The target was DNA-deoxyinosine glycosylase from Pseudomonadota, a repair enzyme that removes hypoxanthine from DNA.

Target sequence: MADNELTGLAPNCLPTAKVLVLGSMPGVASLKQQQYYGHPRNAFWPIMASLLQFPLSLSYPERLARLQQQGVALWDVIGRCQRQGSLDSAIRAEQANDFTSLFARLPQLRAIAFNGAKAGQSFQRRVLPVAALPLGVSLLYLPSTSPAHASLSFQQKLIEWQKLSAFLSS

Starting design, a 78-residue minibinder: SNLSFEENVSYYYRLLVGYALAGNREMMERTTDDMLRRHSEVEVLDLMEKQSDRAIDEDLAGIMWDVMRVVLEKLKNQ

Here is the predicted structure of the unmutated complex.
Amino acid sequence: MADNELTGLAPNCLPTAKVLVLGSMPGVASLKQQQYYGHPRNAFWPIMASLLQFPLSLSYPERLARLQQQGVALWDVIGRCQRQGSLDSAIRAEQANDFTSLFARLPQLRAIAFNGAKAGQSFQRRVLPVAALPLGVSLLYLPSTSPAHASLSFQQKLIEWQKLSAFLSS
Amino acid sequence: SNLSFEENVSYYYRLLVGYALAGNREMMERTTDDMLRRHSEVEVLDLMEKQSDRAIDEDLAGIMWDVMRVVLEKLKNQ
């Protein structure tokens, strides 16, 4: 019972999504707040506000609605953990989220944008072996918005993240 | 602590992941209490972000999930 209390965030998407943004796994701040990219210094929301032209002062539900309206979906590659077998040891298998089901719900998907290298690595290792990538979908490898990734300035990250805009306008 | 940020990442990672692998909830909790006493909440969140990256590299994301659960429980009780 207690082992089911901590789960990853549900996907935030509409069937009209054109770009799926994936993190590797949710952070503690995001799980505490039950909000994507909840760390107060994460650049994700400032970047999206700039690219999608909405005020950063919007409430979280309003920010999510703006992503949805403009064709941006959110999820993470690793969204849950379950104990393996009957062993009481700390051996646990990470589980990637079910992307076969998600892709079936997103017939207009044009790109998957990886928020940081670990998201791309995890997707390649855990998802591609068991879920077919939809035909014609581009993969974008974007710098992490996490405050722990400090090698690029906000403007440098914004320039790289602007690449997703090409997939939203068509 | 006099450790650098990256040294703290490694120090707490080794302890928390090690205790999680051993199933030692009591020591996970005591280590978390020590971390929260010595560091601000924002700094702990920063440490945990780097620890998660390392756990993914080491195929220990599931163990890190247990560590995150303990830390989250402690943060909710403050």

The site on the target combined a nonpolar patch (Leu6, Met25, Val28, Ala29), loops bearing His39 to Arg41 and Ser146 to His149, and basic residues including Lys32, Arg92, Lys118, Arg125 and Arg126. The binder met it with helices 3 and 4 and the loop between them.

All structures and binding changes were computed by a predictive model, not measured. Each mutant was compared with the parent, the best design up to that point.

## Mutant 1: L21W

Binder Leu21 in helix 1, which only grazed target Ala90, became tryptophan. Predicted affinity fell. Trp21 formed a backbone hydrogen bond with target Ser89, but binder Arg69 came close to target Arg83, and their repulsion may have outweighed the gain.

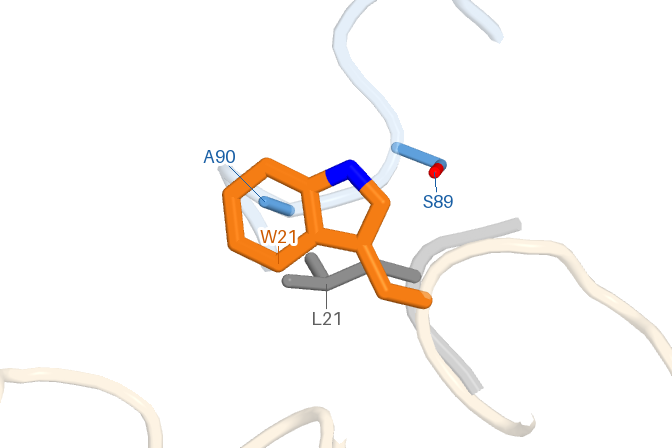
L21W beside target Ser89 and Ala90, with the old side chain gray, the new one orange and target residues blue. These views use one predicted model apiece and draw its polar contacts as dashes; the text counts only contacts that most of the models share.

## Mutant 2: K50T

Threonine replaced helix 3 residue Lys50, which rested against target Ala148. The edit was predicted to diminish binding. Thr50 scarcely reached Ala148, probably because it was too short, and binder Ala61 lost its backbone hydrogen bond with target Glu94.

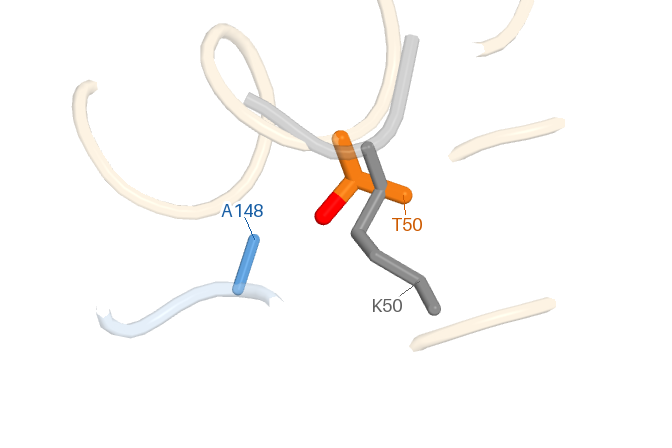
K50T next to target Ala148.

## Mutant 3: E41K

This edit reversed the charge of Glu41 in helix 3, the salt-bridge partner of target Lys32. Predicted affinity was far lower, and the binder could not be placed reliably. An attractive pair had presumably become two repelling lysines.

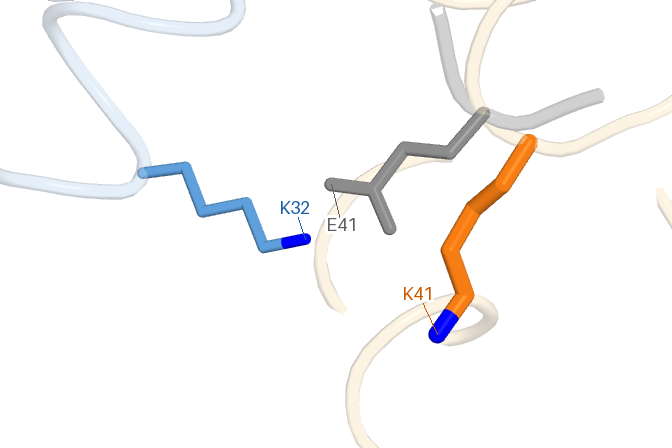
E41K with target Lys32.

## Mutant 4: L45M

Leu45 in helix 3, which lay against target Val28, Ala29 and His39, was changed to methionine. The change was expected to reduce affinity. Met45 kept only Ala29, although binder Leu72 picked up target Leu6. The flexible, unbranched chain may have filled this surface less well.

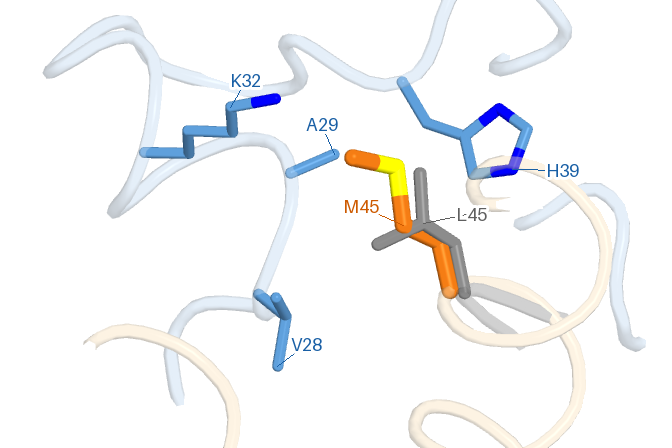
L45M among target Val28, Ala29, Lys32 and His39.

## Mutant 5: I56E

Glutamate took the place of Ile56, a helix 3 residue in contact with target Met25 and Lys118. Predicted affinity fell sharply, and no trustworthy complex emerged. Despite the nearby positive charge, the position probably needed a nonpolar group against the methionine and the lysine's hydrocarbon stem.

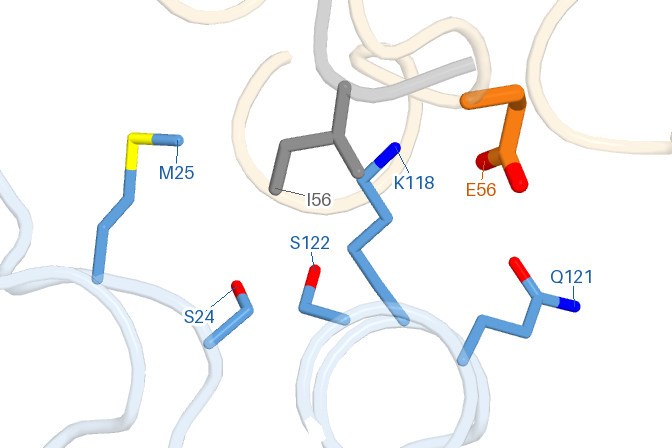
I56E near target Met25, Lys118 and their neighbors.

## Mutant 6: D59P

Binder loop residue Asp59, which formed salt bridges with target Arg125 and Arg126 while lying near target Glu94, became proline. This was predicted to be highly damaging, and the binding mode was left uncertain. Proline could pair with neither arginine and may also have distorted the loop.

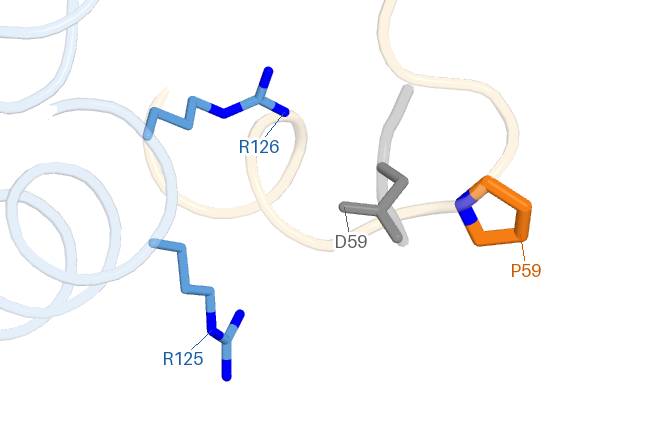
D59P with target Arg125 and Arg126.

## Mutant 7: M68V

Met68 in helix 4, which touched target Met25 and Val28, was shortened to valine. Predicted affinity was lower. Val68 retained Val28 but exchanged Met25 for target Leu6. Valine's shorter reach or weaker helix preference could have been responsible.

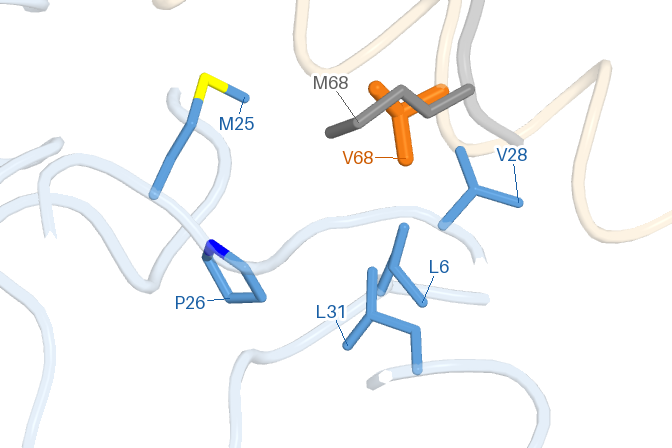
M68V amid target Leu6, Met25, Pro26, Val28 and Leu31.

## Mutant 8: D66A

Alanine replaced Asp66 of helix 4, which leaned on target Arg92 and formed a salt bridge with it. The edit was predicted to boost binding, and this mutant became the parent. Ala66 had no lasting target contact, while binder Ile56 gained a backbone hydrogen bond with target Arg125. Alanine's helix preference or a small resettling of the interface may have more than repaid the lost bridge.

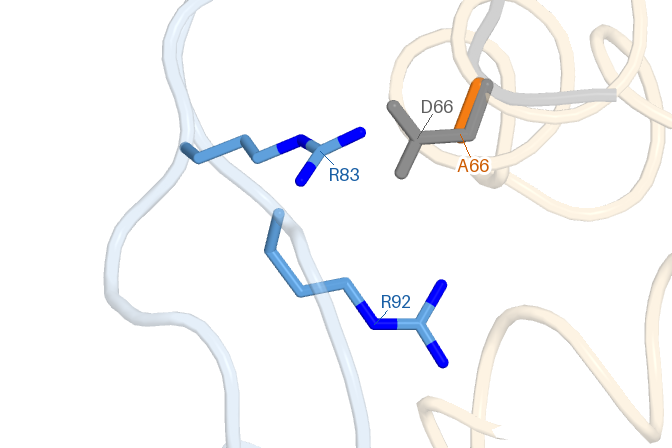
D66A near target Arg83 and Arg92.

## Mutant 9: L45Y

In the D66A parent, tyrosine replaced Leu45 opposite target Val28, Ala29 and His39. Predicted affinity rose substantially, and D66A/L45Y was carried forward. Tyr45 preserved those contacts and extended to target Pro40, suggesting that its broad ring covered the surface more fully.

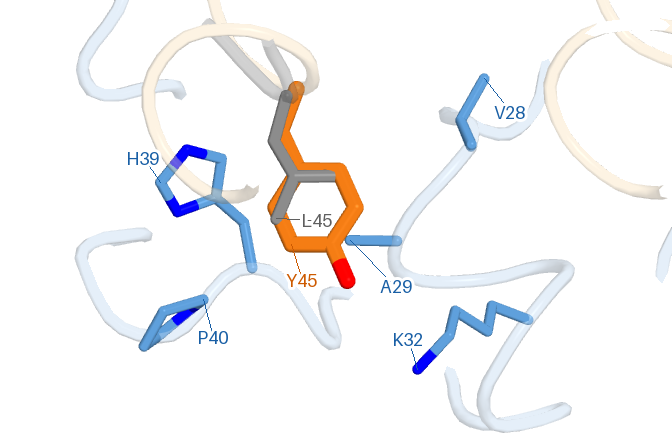
L45Y among target Val28, Ala29, Lys32, His39 and Pro40.

## Mutant 10: E49K

Glu49 in helix 3, hydrogen bonded to target Ser146, was switched to lysine. This was expected to reduce affinity greatly, and the modelled complex was unreliable. Lysine's charged amine cannot accept a hydrogen bond, so the link to the serine was probably broken.

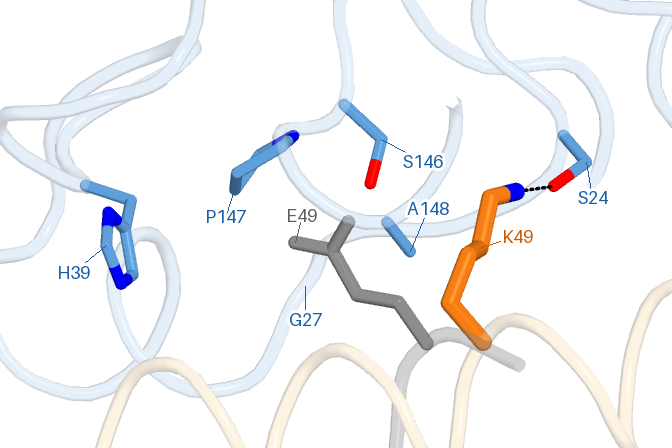
E49K beside target Ser146, Pro147, Ala148 and nearby residues.

## Mutant 11: D53E

Asp53 in helix 3 was lengthened to glutamate. In the parent it touched target Lys118 and hydrogen bonded to target His149. The edit was predicted to be tolerated, with essentially no change in affinity, and was not kept. Glu53 held both interactions and also lay against His149. Elsewhere, binder Ile56 reached target Ile78 and binder Arg69 hydrogen bonded to the backbone of target Asn4, while binder Ile63 left target Ile91. Either acid appeared to suit the position.

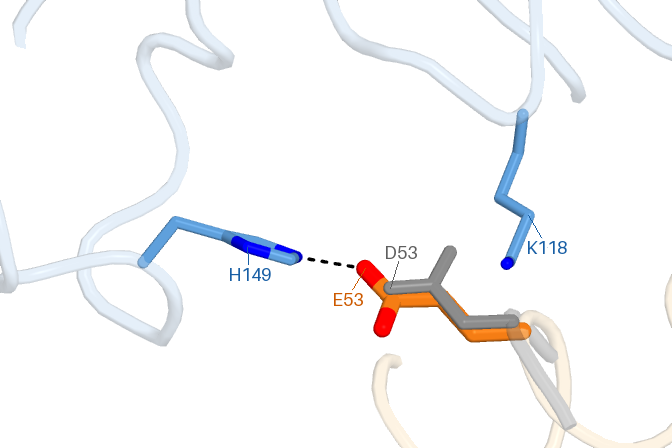
D53E with target Lys118 and His149.

## Mutant 12: V42A

Val42 in helix 3, which merely brushed target His39, Pro40 and Arg41, was trimmed to alanine. Predicted affinity fell steeply. Ala42 grazed only His39, and binder Tyr45 lost Pro40, though binder Trp65 gained target Gly8. Valine may have helped position the tyrosine, since its own light contacts did not explain so large an effect.

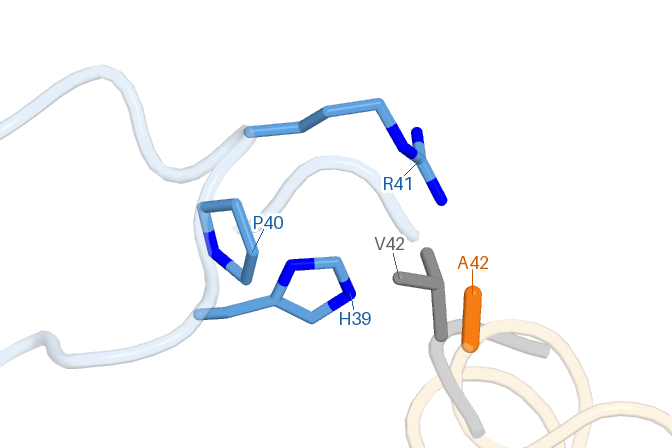
V42A next to target His39, Pro40 and Arg41.

## Mutant 13: E49P

Binder Glu49, the hydrogen-bond partner of target Ser146, was changed to proline. The edit was predicted to diminish binding severely, and no dependable placement was found. Like lysine, proline removed the side-chain acceptor, and it probably disrupted helix 3 as well.

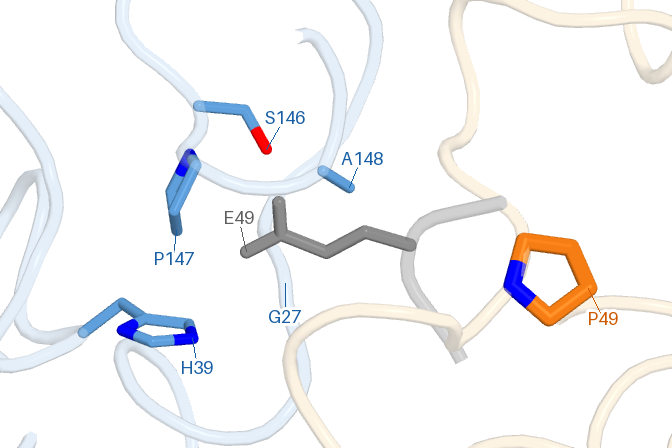
E49P laid onto the parent's pose, near target Gly27, His39 and Ser146 to Ala148.

## Mutant 14: Y45A

Binder Tyr45, which spanned target Val28, Ala29, His39 and Pro40, was cut back to alanine. Predicted affinity was lower than the parent's. Ala45 only skimmed Val28, Ala29 and His39. New packing of binder Glu41 with target Lys32, and of binder Ile56 with target Ile78, apparently could not replace the ring.

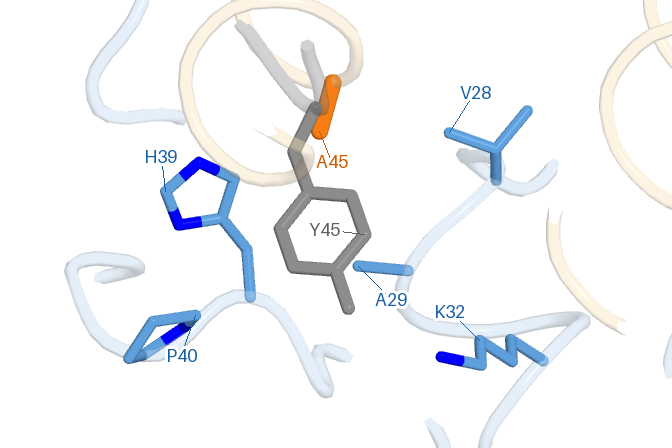
Y45A opposite target Val28, Ala29, Lys32, His39 and Pro40.

## Mutant 15: A20R

Arginine replaced Ala20 of helix 1, which made faint contact with target Ala90. The change was predicted to be very damaging, leaving the binder's position unresolved. A long, positive side chain may have been crowded here or repelled by target Arg92.

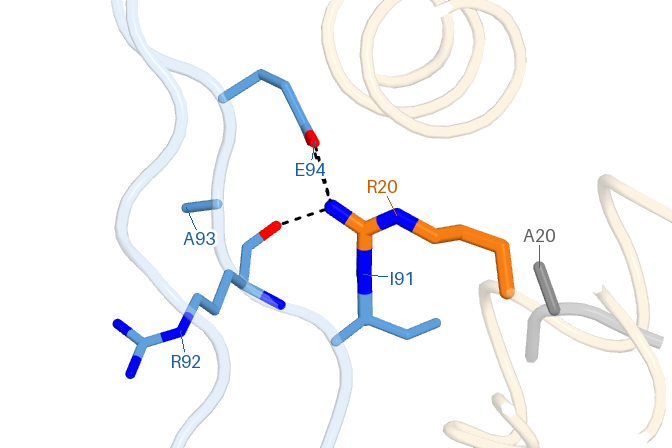
A20R near target Ile91, Arg92, Ala93 and Glu94.

## Mutant 16: Y45E

Glutamate was substituted for binder Tyr45, whose ring covered target Val28, Ala29, His39 and Pro40. Predicted affinity was much lower. Glu45 retained only Ala29, although binder Lys50 gained target His149 and binder Leu72 gained target Val28. The drop exceeded that for alanine, suggesting an added cost for placing charge on a largely nonpolar surface.

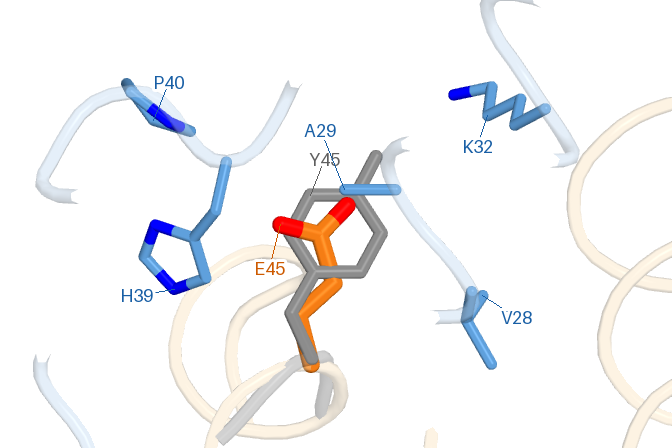
Y45E with target Val28, Ala29, Lys32, His39 and Pro40.

## The final design and the target's preferences

The best design was L45Y/D66A, with a predicted affinity far higher than that of the starting design and a confidently modelled interface.

Final sequence: SNLSFEENVSYYYRLLVGYALAGNREMMERTTDDMLRRHSEVEVYDLMEKQSDRAIDEDLAGIMWAVMRVVLEKLKNQ

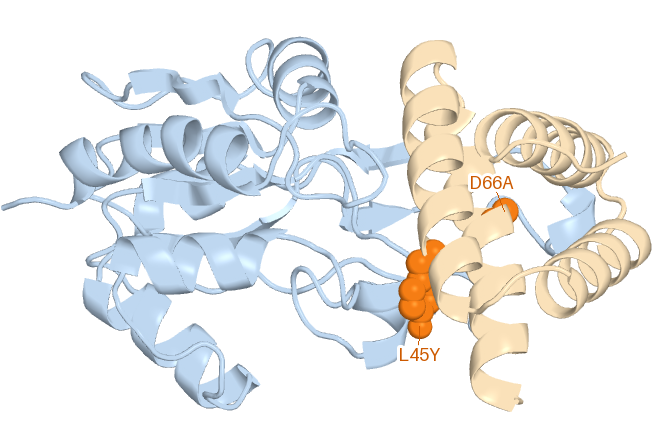
The final complex, with the target pale blue, the binder pale orange and the L45Y/D66A side chains as orange spheres.

The predictions favored a binder that covered the target's nonpolar surface and complemented the polar groups around it. On the binder, tyrosine at position 45 outperformed leucine, methionine, alanine and glutamate, possibly with support from Val42. Hydrophobic Ile56 and Met68 and the long chain of Lys50 were each preferred to the replacement tried. Binder Trp65 also packed broadly around target Leu6, Met25 and Pro26, but was never edited.

The favored polar pairings set binder Glu41 against target Lys32, binder Asp59 against target Arg125 and Arg126, and binder Glu49 against target Ser146, with either acid serving at position 53. Not every salt bridge was worth keeping, as alanine was preferred at position 66. The predictions argued against lysine at binder positions 41 and 49, proline at 49 and 59, negative charge at 45 and 56, and bulky replacements at 20 and 21 on the edge of the interface.